Scientist: The target is an RNA 2',3'-cyclic phosphodiesterase from Archaeoglobales, and the binder is a nanobody, numbered sequentially along its chain.

Target: MRLFVAVDLSENVREEVYRLTRSFTPFNGVKTVEKENLHITLKFLGEVKESKLNKITEKLGEIDFEKFELSFRGIGFFPNISRMRVIWVGVKDDSKINILAEEVEKRLAELKFKRENRFKAHATIARIKRLNPSDKTRILNLLEGYEDREFGDMVVEKFVLKKSTLTPKGPIYEDVEVFELK

Starting nanobody: QVQLQESGGGLVQAGGSLRLSCAASERDSNFSAMGWFRQGPGKEREFAAAIRVYSGKTYYADSVKGRFTISRDNDKNTVYLQMNSLKPDDTAVYYCAARLFGSYGPVGSEDAYDYWGQGTQVTVSS

Predicted starting complex, target first:
């Protein structure tokens, strides 16, 4: 089963971010993320044997973390301008979510999951499959127009272990376990 | 690593003109905007002008609007500040700055910029 740990966007932030995704629907090589799938990934676990699931949920349940605020703002892409693959919305003051992501890394490292050394909090809003030069210029112009845009605030009250199932129409996400913050 | 190199500063009489330039060292920078900030004697550094790389939209502080013009060349590696009708109050160190995609904040805010030049002195005499 393909697993990842995430923070879901709140309903108000999802509405704001989803409206932004509509600007990218004219581009044939761009696949926008469905509103219900909008999230911040804390860690990808990859393909995991179902027999490991109880250990994973036990380790993640050991995390003791206070609720904190996030503000969604700014827009960017990965990995770079010559190889744009992912368009994303960023956060203001990522200090708390960076610590939470590190706690997730530490607990899963005890189960032999490989540590990732680079965490940048972001919500993916679109994936780029192919892009001609003229569409790339139009997208970069759109991104410039949204750099000052705020997409709302939320309180992070929980994180979730999610299962991803790939379908011809895109990934389907299911909540495996919810971990409440205090 | 991106480096920004300013040039064109100097001494000029009031009413005169100067043209500043700023060259970025790397081709594949992910800049969304470039701009100029200035710091006068005993003052905080303040915004002067900015240009967005892809739309070409320009922004000016009220104190320089109508007198300064920001532009960039066709290769997008160099930004210019044409300063006309200079006043003694324009005396400052002028810093070039560049902003990456993914940065947040108004284009006039220092905090919105990721790379800074060393600055070039502009002195306007009475």

What is the site like?

Colleague: It spans helix, strand and loop, with hydrophobic Phe77, Ile81, Leu140 and Leu143 beside acidic Glu144, Glu147, Asp148 and Glu150. Every structure and outcome here is computed, and none is measured.

Scientist: The first trial changes the binder's leucine 100 to threonine, in CDR3. The leucine only grazes the target's Glu147. Is it worth synthesizing for tighter binding?

Colleague: Probably not; predicted binding is unchanged from the parent, our best design so far, so we keep the parent. Threonine makes the same marginal contact.

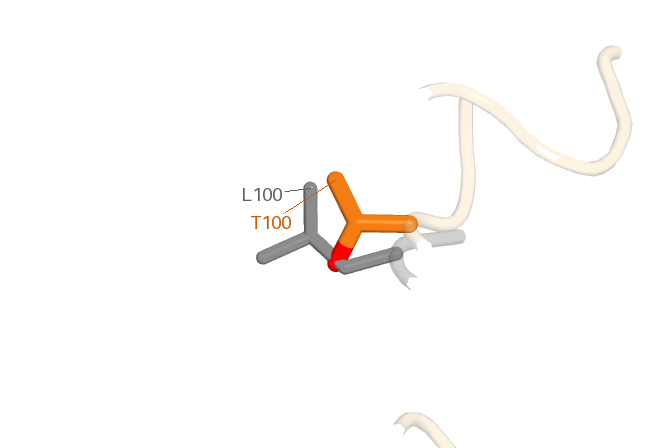
Leucine 100 to threonine, with the old side chain gray and the new orange; target residues, blue in close-ups, are too distant to appear. Here and below, any dashes link polar atoms that lie close in one sampled model; only those that persist from model to model count as bonds in the text.

Scientist: In CDR2, Ser55 hydrogen-bonds to the target's Glu144 through backbone and side chain. Is serine 55 to glutamine an improvement or a regression?

Colleague: Neither; it is predicted to perform on par. Glutamine keeps the backbone bond, packs against Glu144 and bonds to Asn141's backbone, perhaps compensating for the lost serine bond.

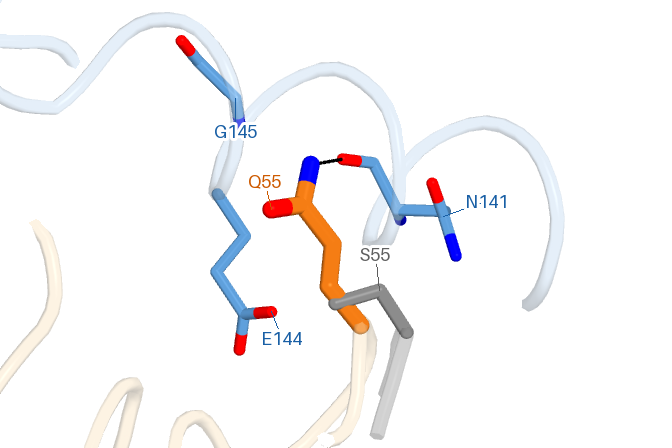
Serine 55 to glutamine, with target Asn141, Glu144 and Gly145.

Scientist: Take serine 32 to threonine in CDR1 with proline 106 to isoleucine in CDR3. The serine hydrogen-bonds to the target's Glu147, and the proline brushes Asp148. What is the expected affinity change?

Colleague: A decrease. Threonine keeps the bond and adds packing, while isoleucine skims Arg73 and Asp148. The binder's Tyr104 loses Asp148 and Glu150 and meets Val91, suggesting a shifted CDR3, though neither substitution can be singled out.

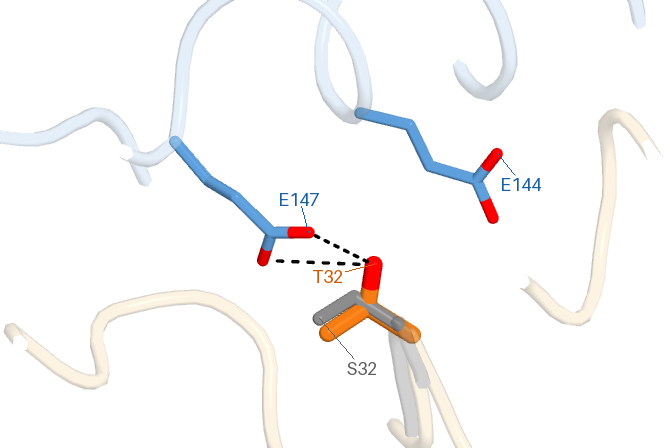
Serine 32 to threonine, with target Glu144 and Glu147.

Scientist: Would you make aspartate 28 to serine? This CDR1 residue hardly reaches the target's Ile81.

Colleague: No, it is predicted to bind worse, and its placement becomes uncertain. So faint a contact doesn't explain that; aspartate may support the loop's shape.

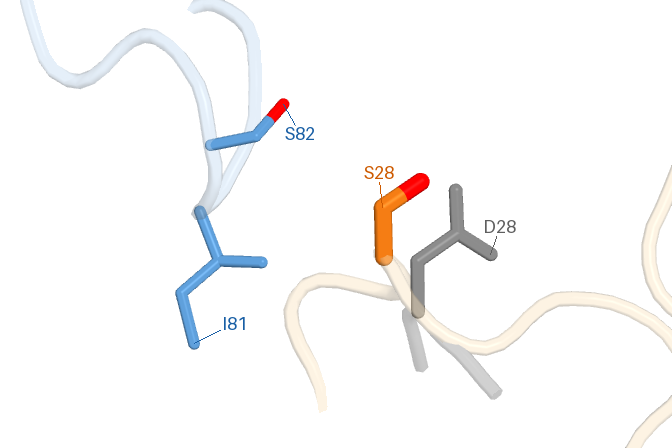
Aspartate 28 to serine, with target Ile81 and Ser82.

Scientist: Does arginine 52 to lysine with valine 107 to arginine improve on the parent? Arg52, in CDR2, packs against the target's Glu144 and forms salt bridges with Glu147 and Asp148. Val107, in CDR3, has no stable contact.

Colleague: They come out level in the predictions. Lysine keeps Glu144 and Glu147 but loses Asp148, and Arg107 finds no lasting partner. The Asp148 bridge seems dispensable.

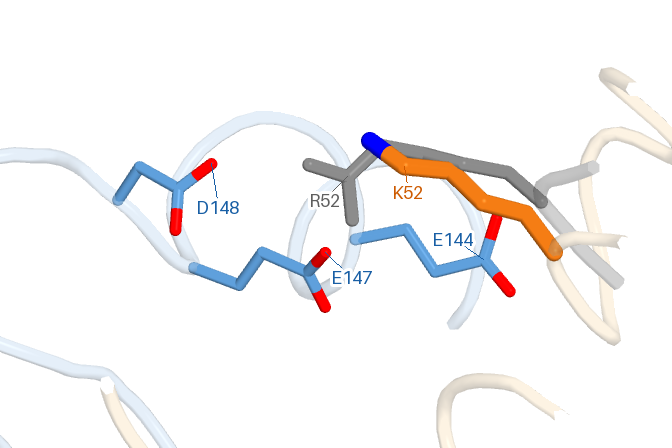
Arginine 52 to lysine, with target Glu144, Glu147 and Asp148.

Scientist: What affinity change is expected from arginine 52 to tyrosine with serine 103 to threonine? Arg52 has those same contacts, and Ser103, in CDR3, grazes Glu147.

Colleague: An increase, so this becomes the parent. Tyrosine packs against Glu144 without either salt bridge, threonine still grazes Glu147, and the binder's Arg99 loses its bridge to Asp148. An aromatic ring may suit the glutamate's carbon stem, but the credit belongs to the pair.

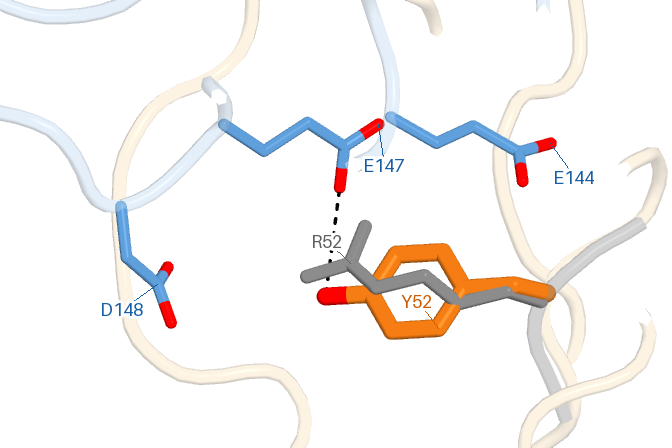
Arginine 52 to tyrosine, with target Glu144, Glu147 and Asp148.

Scientist: Is serine 32 to arginine worth making? It replaces the side chain that hydrogen-bonds to the target's Glu147.

Colleague: No, predicted binding is far worse, with no reliable pose. Although the charge complements the site, there is probably too little room for arginine.

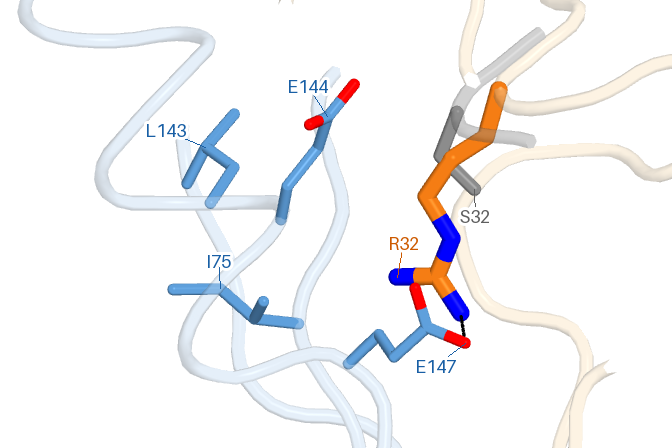
Serine 32 to arginine, with target Ile75, Leu143, Glu144 and Glu147.

Scientist: Consider asparagine 30 to glycine with tyrosine 104 to phenylalanine. Asn30, in CDR1, lies against the target's Phe77 and Asn80 and bonds to Ile81's backbone. Tyr104 packs against Arg73, Asp148 and Glu150, hydrogen-bonding to the last. Improvement or regression?

Colleague: A predicted improvement, and both carry forward. Glycine only brushes Ile81, phenylalanine keeps all three packing partners, and the binder's Tyr54 gains Asn141. The ring apparently matters more than its hydroxyl, and glycine may let CDR1 relax, but their effects can't be separated.

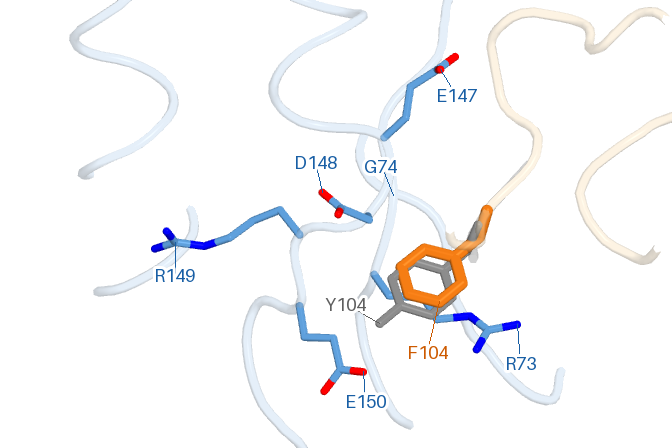
Tyrosine 104 to phenylalanine, with target Arg73, Gly74 and Glu147 through Glu150.

Scientist: What should I expect from serine 55 to glycine with threonine 103 to asparagine? Ser55 bonds twice to the target's Glu144, and Thr103 skims Glu147.

Colleague: A large decrease in predicted affinity. Glycine keeps only the backbone bond, asparagine still skims Glu147, and the binder's Arg99 regains Asp148. Glutamine 55 also lacks serine's side-chain bond and is tolerated, so that loss alone is an unlikely cause. Glycine may loosen CDR2, or asparagine may be responsible.

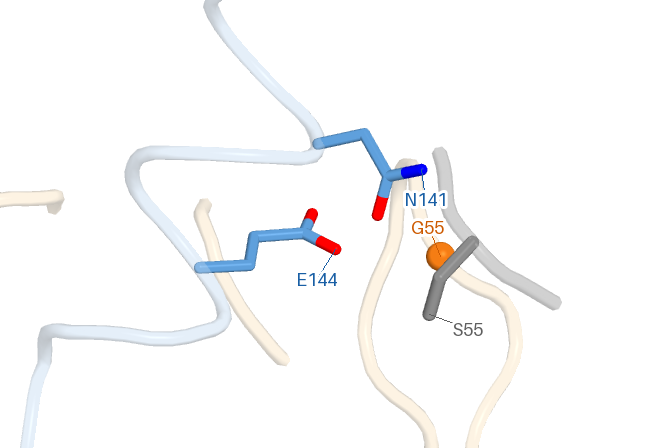
Serine 55 to glycine, with target Asn141 and Glu144.

Scientist: Val53, in CDR2, bonds to the target's Glu144 through its backbone. Does valine 53 to histidine merit synthesis?

Colleague: Probably not; modelled binding is about the same. The binder's Phe101 picks up Ile81, and the backbone bond persists, presumably because it needs no particular side chain.

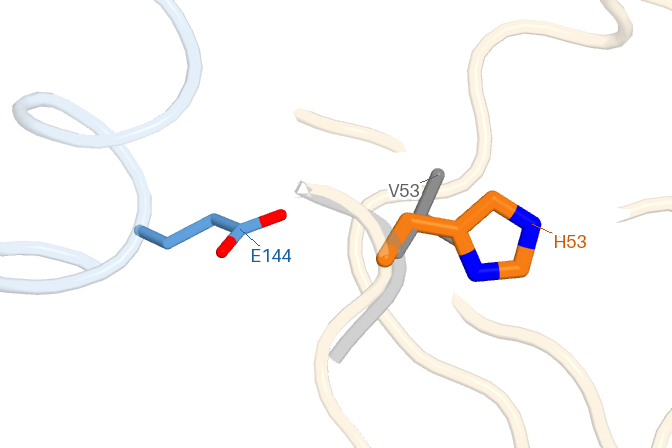
Valine 53 to histidine, with target Glu144.

Scientist: Tyr54, next door, packs against the target's Ile81, Leu140, Asn141 and Glu144, with a backbone bond to Glu144. Is tyrosine 54 to aspartate better or worse?

Colleague: A large predicted regression, without a trustworthy pose. Aspartate likely forfeits the ring's packing while putting negative charge beside Leu140 and Glu144.

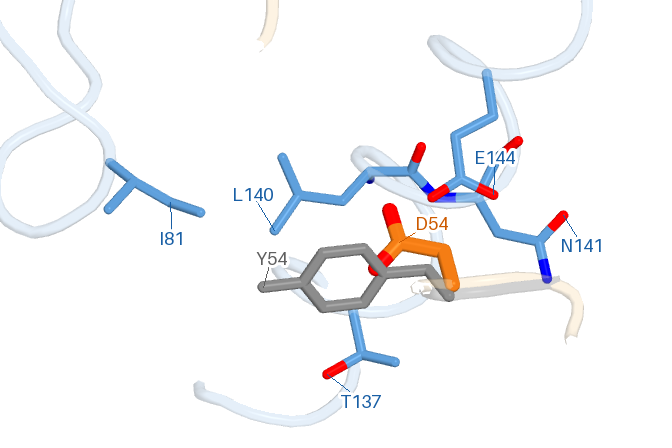
Tyrosine 54 to aspartate, laid onto the parent's pose, with target Ile81, Thr137, Leu140, Asn141 and Glu144.

Scientist: How is affinity expected to change with aspartate 114 to asparagine? This CDR3 residue has no steady target contact.

Colleague: It rises in the prediction, giving a new parent. Asparagine makes no steady contact either. The binder's Phe101 gains Ile81, while Gly102 loses its backbone bond to Ile75. Removing a negative charge may ease repulsion from the acidic site or resettle CDR3.

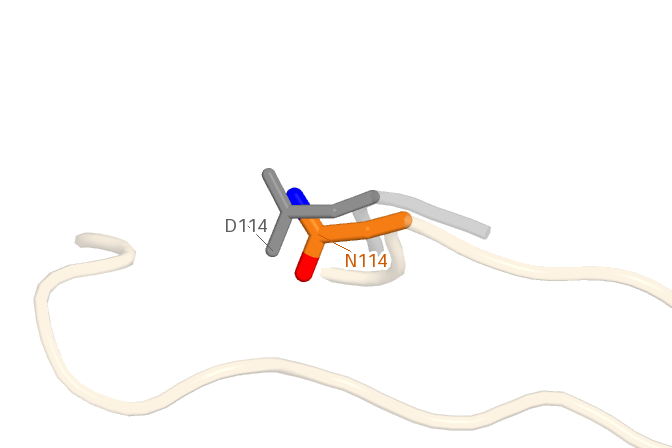
Aspartate 114 to asparagine, with no target residue close enough to draw.

Scientist: Would you synthesize valine 53 to arginine? The valine still has its backbone bond to the target's Glu144.

Colleague: Probably not; predicted binding looks unchanged. Arginine hardly touches Glu144, and the bond drops out. With histidine also tolerated, this side chain seems to matter little.

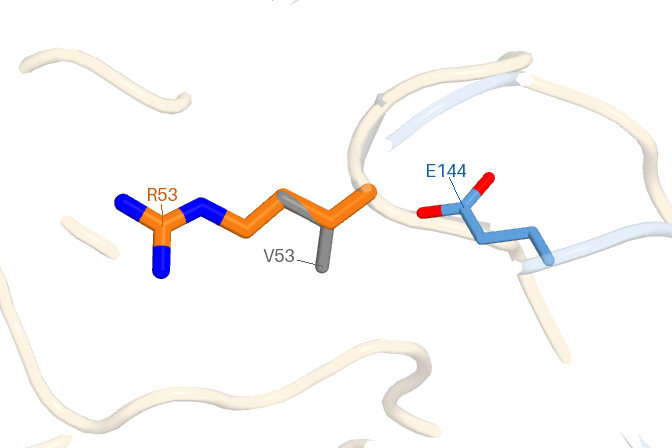
Valine 53 to arginine, with target Glu144.

Scientist: Is tyrosine 54 to threonine a gain or a loss? The tyrosine now packs against the target's Thr137, Leu140, Asn141 and Glu144, keeping its backbone bond.

Colleague: A large predicted loss, with no dependable placement. Threonine is uncharged, so the likeliest problem it shares with aspartate is the missing ring.

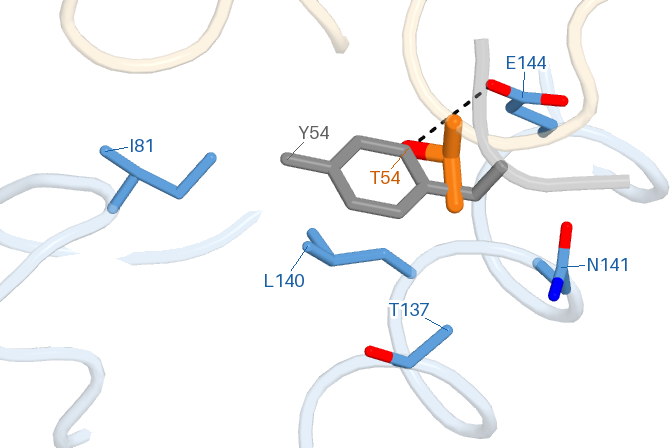
Tyrosine 54 to threonine, with target Ile81, Thr137, Leu140, Asn141 and Glu144.

Scientist: And the expected affinity change for alanine 112 to valine? Ala112, in CDR3, has no consistent target contact.

Colleague: An increase, and we keep it. Valine also stays off the target, but the binder's Arg99 gains a hydrogen bond to Glu147's backbone. The larger side chain may brace CDR3.

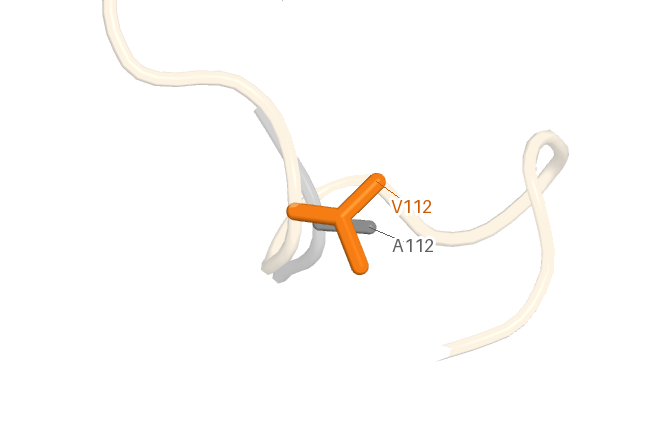
Alanine 112 to valine, with no target residue close enough to draw.

Scientist: Which design is best overall?

Colleague: That one, carrying Gly30, Tyr52, Thr103, Phe104, Val112 and Asn114. It is predicted to bind far better than the start, with a confidently modelled interface.

Final nanobody: QVQLQESGGGLVQAGGSLRLSCAASERDSGFSAMGWFRQGPGKEREFAAAIYVYSGKTYYADSVKGRFTISRDNDKNTVYLQMNSLKPDDTAVYYCAARLFGTFGPVGSEDVYNYWGQGTQVTVSS

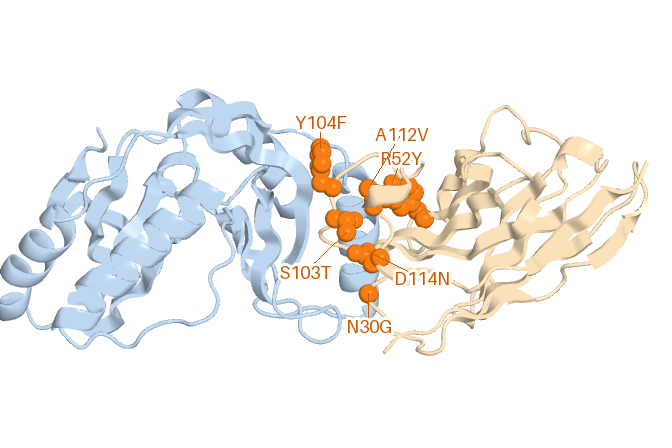
The final complex, target pale blue and binder pale orange, with side chains that differ from the start as orange spheres.

Scientist: What does this target want from a binder?

Colleague: The predictions favor aromatic packing, even against acidic residues. The binder's Tyr54 covers the helix from Thr137 to Glu144, Tyr52 rests on Glu144, and Phe104 lies against Arg73, Asp148 and Glu150. Phe101, never varied, covers Phe77, Leu140 and Leu143.

Polar contacts center on two target glutamates. CDR2's backbone and Ser55 hold Glu144, while a small Ser32, Arg99 and Gly105's backbone hold Glu147. Away from the interface, the predictions prefer valine at binder position 112 and neutral asparagine at 114.

They argue against small replacements for Tyr54, arginine at 32 and serine at 28, and against pairing Thr32 with Ile106 or Gly55 with Asn103. Adding positive charge just because the site is acidic brings no predicted gain.